We start with a 112-residue nanobody and its target, a response regulator from a Deltaproteobacteria bacterium. At the outset, the nanobody has no well-defined position on that protein. Every structure and every change in binding we discuss is computed, not measured.

Here is the target: MASASAGILCALTRSMSNTAKKILIADSNETSRQSLRAFINGLGHEVFEAATGPEVIDRASSIHPDLIMMDLILPGMNGDEATARLKRNMSTRNIPVVINTGWTTACNVEERADRALNAGAAEILYRPFYFPMLRDVLRSYLLA

And here is the starting nanobody: EVQLVESGGGLVQAGGSLRLSCVASGITLSGKFLAWYRQPPGNERDWVATIHKGRTRYADSVKGRFTVSRDNAKNTLYLQMNSLEPEDTATYYCWDQKNRIWGQGTLVTVSS

Co-folded model of the target and the binder:
Amino acid sequence: MASASAGILCALTRSMSNTAKKILIADSNETSRQSLRAFINGLGHEVFEAATGPEVIDRASSIHPDLIMMDLILPGMNGDEATARLKRNMSTRNIPVVINTGWTTACNVEERADRALNAGAAEILYRPFYFPMLRDVLRSYLLA
Amino acid sequence: EVQLVESGGGLVQAGGSLRLSCVASGITLSGKFLAWYRQPPGNERDWVATIHKGRTRYADSVKGRFTVSRDNAKNTLYLQMNSLEPEDTATYYCWDQKNRIWGQGTLVTVSS
């Protein structure tokens, strides 16, 4: 009993401490969120969702995710301002923020991306993703 | 059209050094998310290094031996590879994330 229990506990402890993280994703498009959730779940992480900028702020504070992946353009508050607010708040400022966006000249995407980086975003990624690259980027920020 | 052209590959003995270049045309590389990948013979492309806004990141297998840098005046991305090992043998590609384009690749062969 003792040796079998110790072996099982060791395996469970290693599995529970390995790789599983909490990731908050924010995108107003439900289909895009579902696709990203499925990909991130496949990497072994728990996904939480938001559809608006204010929702990102609220959920970051309540969930304390290990990483936020957020669309640059969101209802209610765009990702550049949401990043600035997250980084000014002591309870959320240490959460890495990865901004994602479509490539377009509309909505001043480049200027907003620059503002997000200056506000403390960790990365700007452009859709559609090369998913092996997305895996590597997420891994690099989740290992810290 | 946007183009990335790698160069600087070749045959080198283990322990040696090479510097790879990736010259861009049709875009400026300043401030962009750029990466080096490598494809060993018979394998998938593996991530090597990333540079974005002056921040650099490296795969564990190359940390301390490889350095990625950018020369904005020459619109060129570099990969300085030191202390090369036979396991570094691969075709090396630069990648521009925003435009989703790859270069043609440059072959590095490290002999033991």
């Amino acid at each position: 009993m003792a040796s079998a229990s110790a072996g099982i506990l060791c395996a469970l402890t290693r599995s529970m401490s390995n790789t599983a993280k909490k990731i908050l994703i924010a995108d107003s498009n439900e289909t895009s969120r579902q696709s990203l959730r499925a990909f991130i779940n496949g990497l072994g992480h728990e996904v939480f969702e938001a559809a608006t900028g204010p929702e990102v702020i609220d959920r970051a504070s309540s969930i304390h995710p290990d990483l936020i992946m957020m669309d640059l353009i969101l209802p209610g508050m765009n990702g550049d301002e949401a990043t600035a607010r997250l980084k000014r708040n002591m309870s959320t400022r240490n959460i890495p923020v990865v901004i994602n966006t479509g490539w377009t000249t509309a909505c001043n995407v480049e200027e907003r991306a620059d503002r997000a980086l200056n506000a403390g975003a960790a990365e700007i990624l452009y859709r559609p993703f090369y998913f092996p690259m997305l895996r590597d980027v997420l891994r690099s920020y989740l290992l810290a | 059209e946007v183009q990335l052209v790698e160069s600087g590959g070749g045959l080198v003995q283990a322990g040696g050094s090479l510097r790879l270049s990736c010259v861009a045309s049709g875009i400026t590389l300043s401030g962009k998310f750029l990466a080096w990948y490598r494809q060993p013979p018979g394998n998938e492309r593996d991530w090597v290094a990333t540079i974005h806004k002056g921040r650099t990141r490296y795969a564990d297998s190359v940390k301390g031996r490889f350095t990625v840098s950018r020369d904005n005046a020459k619109n060129t991305l570099y990969l300085q590879m030191n202390s090369l090992e036979p396991e570094d043998t691969a075709t090396y590609y630069c990648w521009d994330q925003k435009n989703r384009i790859w270069g043609q690749g440059t072959l590095v062969t490290v002999s033991s």

Residues are numbered sequentially along each chain, not by an antibody scheme. Mutations are always in the binder, and each variant is built on the running best.

The Q97R variant, altered in CDR3, is set against the starting design, and its predicted binding is inferior. A neutral amide becomes a positive charge, but neither design settles into a definite pose, so no contact explains the loss.

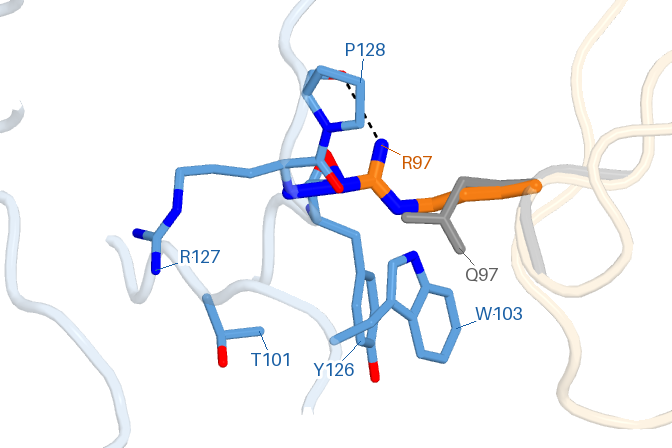
Q97R near target W103, Y126 and P128, with the old binder laid onto the new pose, the old side chain gray, the new one orange and target residues blue. In every panel, a dashed line is a polar contact in that particular model; the description keeps to bonds found in a majority of the models.

Under R55Y in CDR2 and R100W in CDR3, predicted binding is worse. Aromatic rings replace both arginines, and the nanobody's placement stays uncertain, leaving no interface to interpret.

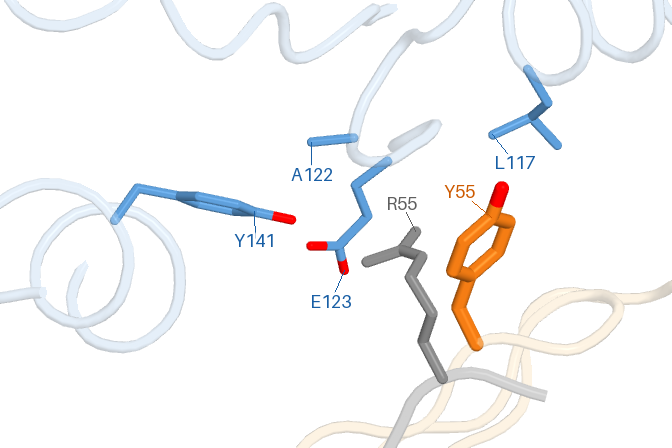
R55Y, with target L117, A122, E123 and Y141.

As far as predicted binding goes, H52R in CDR2 is detrimental. This longer, charged side chain also leaves the pose unresolved, so we keep the starting design.

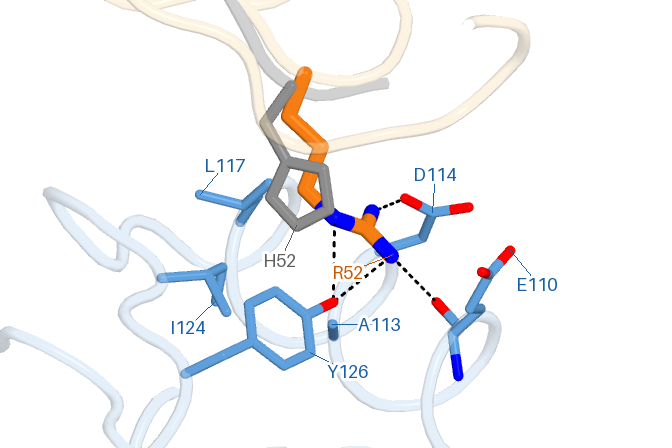
H52R near target E110, D114 and Y126, with the old binder laid onto the new pose.

In this binder, F33H in CDR1 together with T50R in CDR2 greatly boosts predicted binding. A well-defined complex now appears. H33 hydrogen-bonds to the target's E123 and rests against L125, both on a strand. R50 forms a salt bridge with that same glutamate, lies against V137 and hydrogen-bonds to S140.

Phenylalanine cannot donate a hydrogen bond, and threonine is short and uncharged, so giving E123 suitable partners plausibly anchors the nanobody. We cannot divide the credit, and both mutations enter the running best.

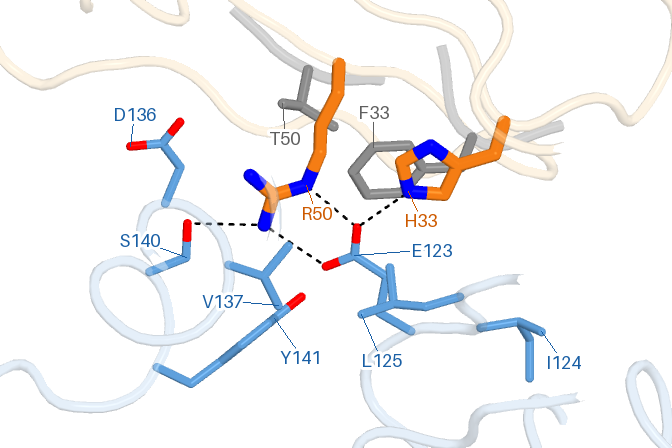
F33H and T50R, with target E123, L125, V137 and S140.

The variant carrying R50K and R55Y, both in CDR2, is compared with the new running best, and its modelled binding is far inferior. The pose becomes uncertain again. R55 had been lying against the target's L117 and hydrogen-bonding to the backbone of L117 and A121. Lysine keeps the charge at position 50, but neither replacement has arginine's broad, hydrogen-bonding guanidinium group. Either could be responsible.

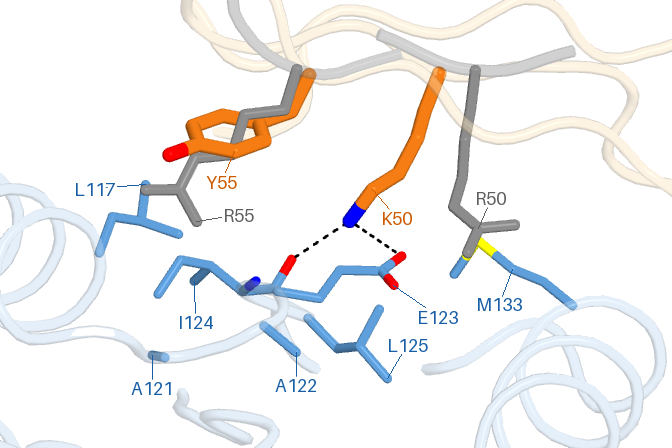
R50K and R55Y, with target L117, A121 and E123.

Under R50Y alone, predicted binding is much worse. The tyrosine still hydrogen-bonds to E123 and touches the target's L125 and M133, but the salt bridge from this position and the bond to S140 are gone.

The neighbours rearrange as well. The binder's R57 takes up a salt bridge with E123 and its W47 meets M133, while H33 loses E123 and L125, and R55 loses its bond to the L117 backbone. R50 seems to hold the surrounding interface in register.

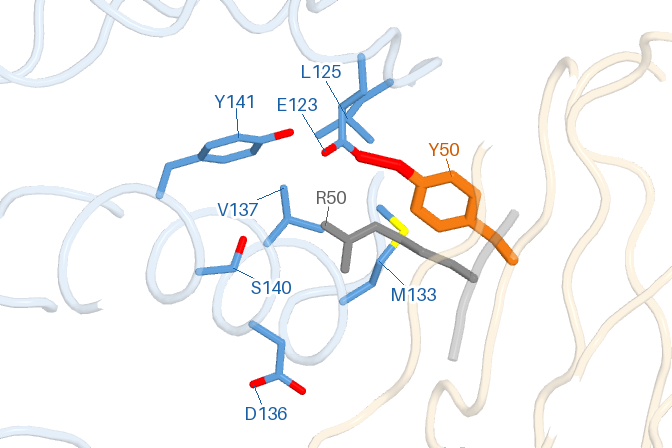
R50Y, with target E123, L125, M133 and S140.

For predicted binding, the pairing of R50S and R55D is severely detrimental. No reliable pose remains. Serine is probably too short to span E123 and S140, and aspartate cannot donate the hydrogen bonds that R55 gave the target's backbone, though their effects are not separated here.

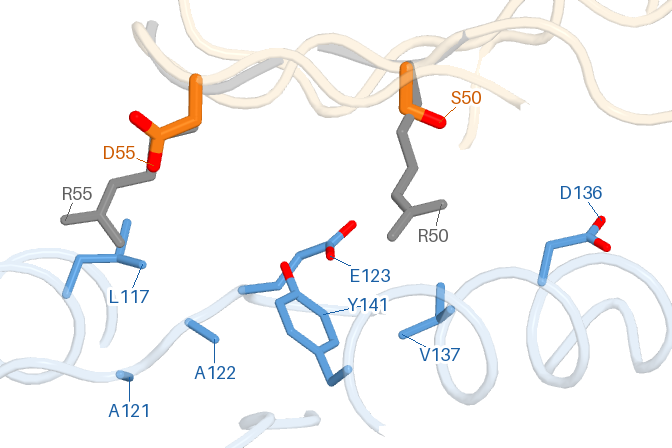
R50S and R55D near target L117, A121 and E123, with the variant laid onto the earlier design's pose.

Combining R50K with W95Y in CDR3 sharply reduces predicted binding. W95 had been resting against the target's Y130 and M133, and with a smaller ring there and lysine at 50, the nanobody loses its defined position. Both R50K variants fare badly, which suggests that charge alone is insufficient, but each carries another mutation.

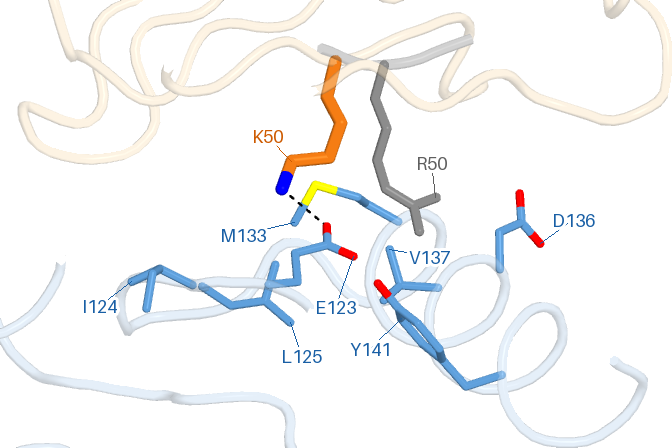
R50K, with target E123, L125 and V137.

The variant with H33W in CDR1 and K98R in CDR3 is set against the running best, and its computed binding is superior. Tryptophan keeps the hydrogen bond to E123 and the contact with L125, and its larger ring also reaches M133. R98 stays against the target's W103 but gives up the lysine's contact with Y126 and its salt bridge with E110.

The contacts point to tryptophan as the likelier source of the gain, although it is not tested alone. We carry both forward.

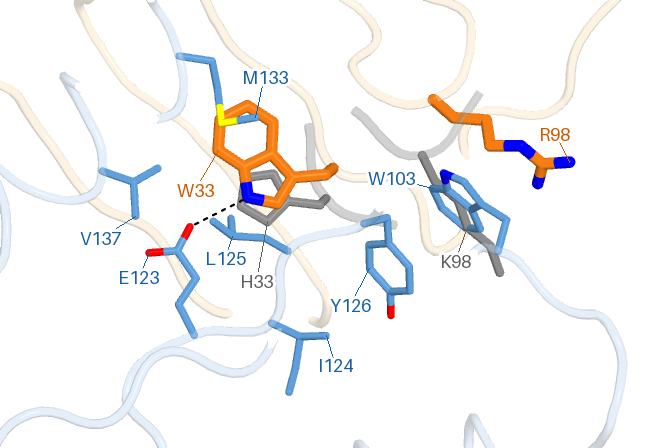
H33W and K98R, with target W103, E123, L125 and M133.

With K53R in CDR2 and R98T in CDR3, predicted binding is worse. K53 had salt bridges to E110 and D114 on a target helix and lay against L117. Arginine keeps the bridges but loses the leucine. T98 still touches W103, while the binder's W95 comes away from M133. The lost nonpolar contacts may account for the decline.

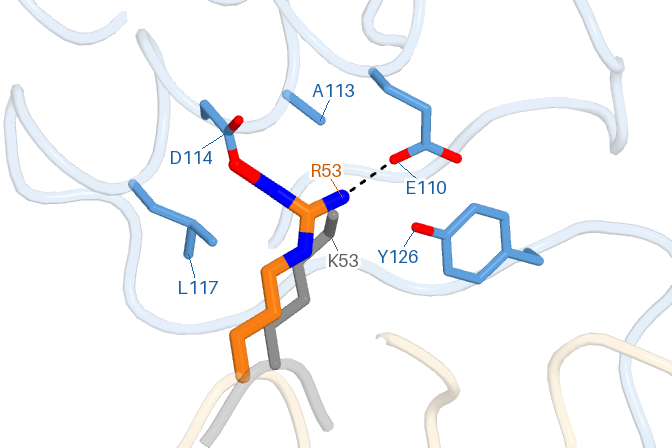
K53R, with target E110, D114 and L117.

As far as predicted binding goes, K53R paired with R98L is about neutral, and the running best stands. R53 behaves as before, while L98 trades the target's W103 for Y126. This variant differs from the previous one only at 98, so leucine appears to suit that position better than threonine, perhaps because it reaches Y126.

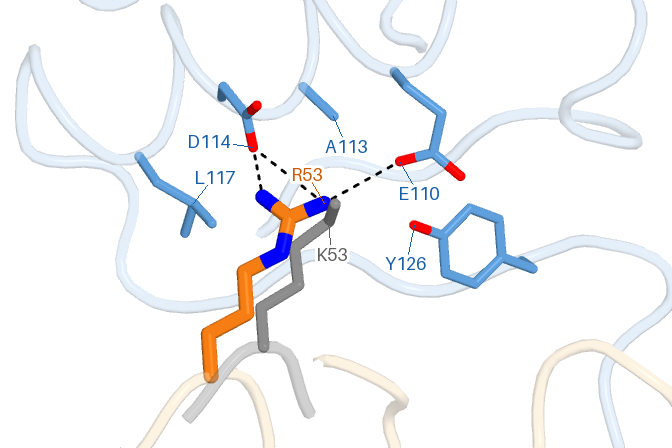
K53R, with target E110, D114, L117 and Y126.

In this binder, R98Q boosts predicted binding. Arginine touched W103, whereas glutamine lies against both W103 and Y126. A neutral side chain of moderate length seems to fit well between these target rings. Here the gain belongs to a single mutation, and it joins the running best.

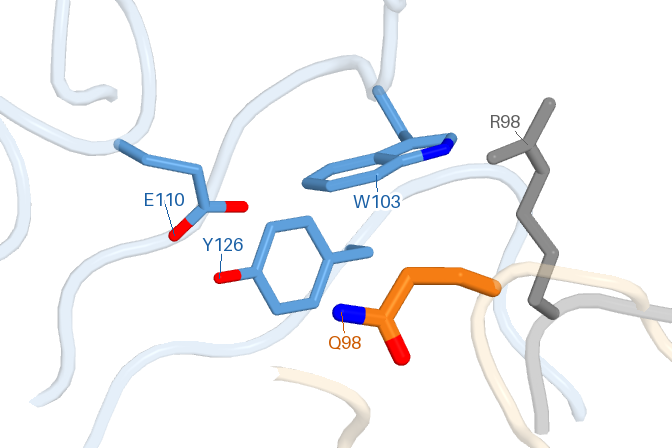
R98Q, with target W103, E110 and Y126.

The variant with R57Q in CDR2 and the reversal Q98R is weighed against that design, and its predicted binding is inferior. Q57 stays against the target's Y141 but lacks the arginine's hydrogen bond to it. R98 loses Y126, and the binder's H52 loses its hydrogen bond to that same tyrosine. A new salt bridge from R98 to E110 does not make up the difference. Since we have just undone a helpful mutation, the cost of R57Q itself is unclear.

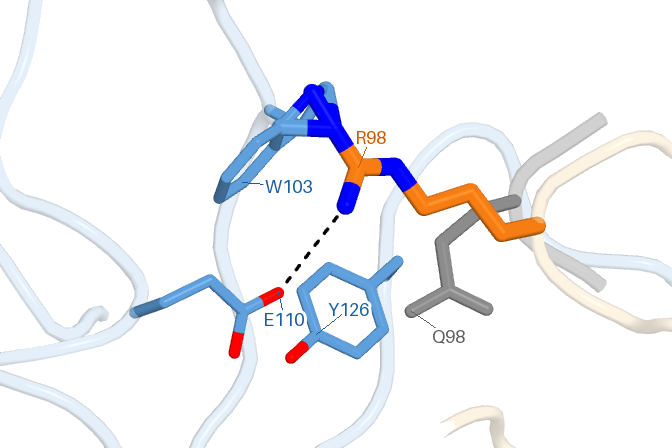
Q98R, with target W103, E110 and Y126.

Under R55V, computed binding is worse. Valine only grazes the target's L117 and A122, and its side chain cannot make the arginine's hydrogen bonds to the L117 and A121 backbone. The binder's R57 picks up a bond to the A122 backbone, but its framework residue Y37 loses the target's Y130. Position 55 apparently needs reach and a hydrogen-bond donor.

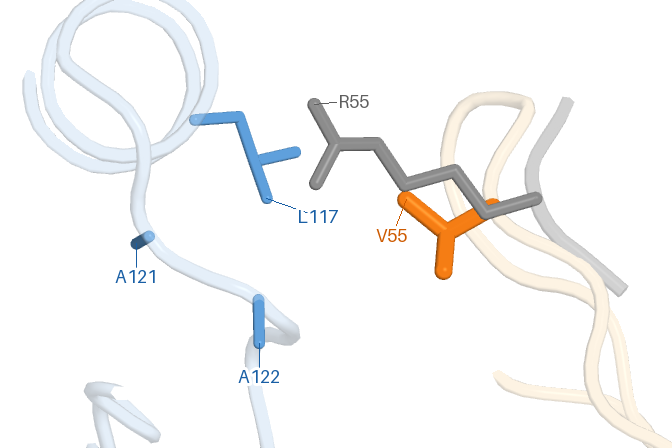
R55V, with target L117, A121 and A122.

For predicted binding, W33R with R50Y is strongly detrimental. This replaces both the tryptophan covering L125, Y126 and M133 and the arginine bridging to E123, and the pose is no longer defined. Moving the positive charge to 33 does not rescue R50Y, which was already costly alone.

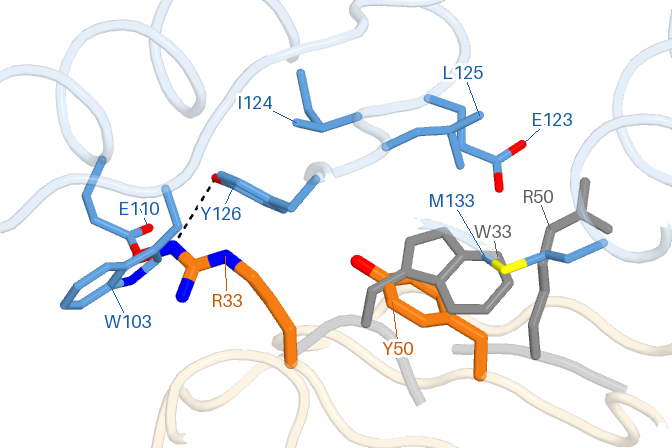
W33R and R50Y, with target E123, L125, Y126 and M133.

Together, K53L and R57S in CDR2 greatly reduce predicted binding. Leucine keeps the contact with L117 but has no charge to pair with E110 and D114. Serine loses the hydrogen bond to Y141 and only brushes its ring. W33 gains a contact with the target's V137, which evidently cannot offset these combined polar losses.

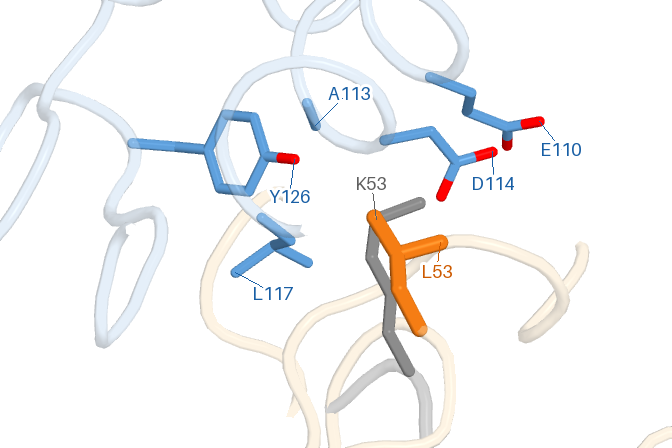
K53L, with target E110, D114 and L117.

Our best design overall is therefore the R98Q variant, which differs from the start by F33W, T50R and K98Q. It has a confidently modelled interface and far better predicted binding than the starting nanobody.

Here is its sequence: EVQLVESGGGLVQAGGSLRLSCVASGITLSGKWLAWYRQPPGNERDWVARIHKGRTRYADSVKGRFTVSRDNAKNTLYLQMNSLEPEDTATYYCWDQQNRIWGQGTLVTVSS

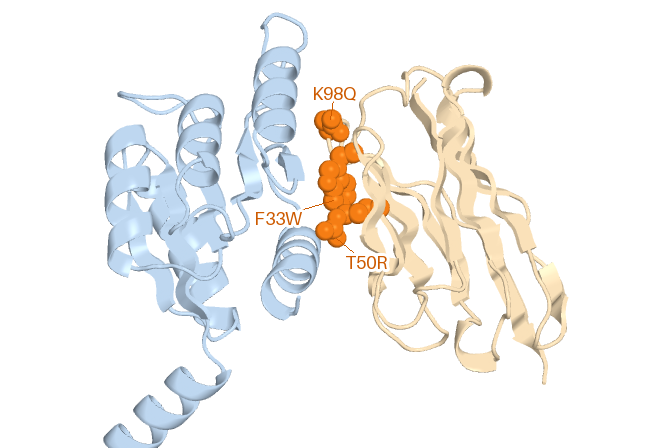
The final complex, with the target pale blue, the binder pale orange and the side chains that differ from the start shown as orange spheres.

So what does this target want? The predictions favor an interface centred on its E123, with arginine at binder position 50 supplying a salt bridge and reaching S140. Beside it, position 33 suits a ring that donates a hydrogen bond, with tryptophan also covering L125, Y126 and M133.

Along CDR2, they favor a positive charge at 53 for E110 and D114, and arginine at 55 for the backbone of L117 and A121. More tentatively, they favor arginine at 57 for Y141. In CDR3, glutamine at 98 suits the target's W103 and Y126. The binder's H52 and Q97 also hold Y126, while its Y37, W95 and W102 gather around Y130, though these contacts are less well tested.

The predictions argue against replacing R50, shortening the side chain at 55, or stripping the charges from 53 and 57 together. They also caution against adding arginine everywhere, since at 98 a neutral side chain that meets both aromatic rings does better.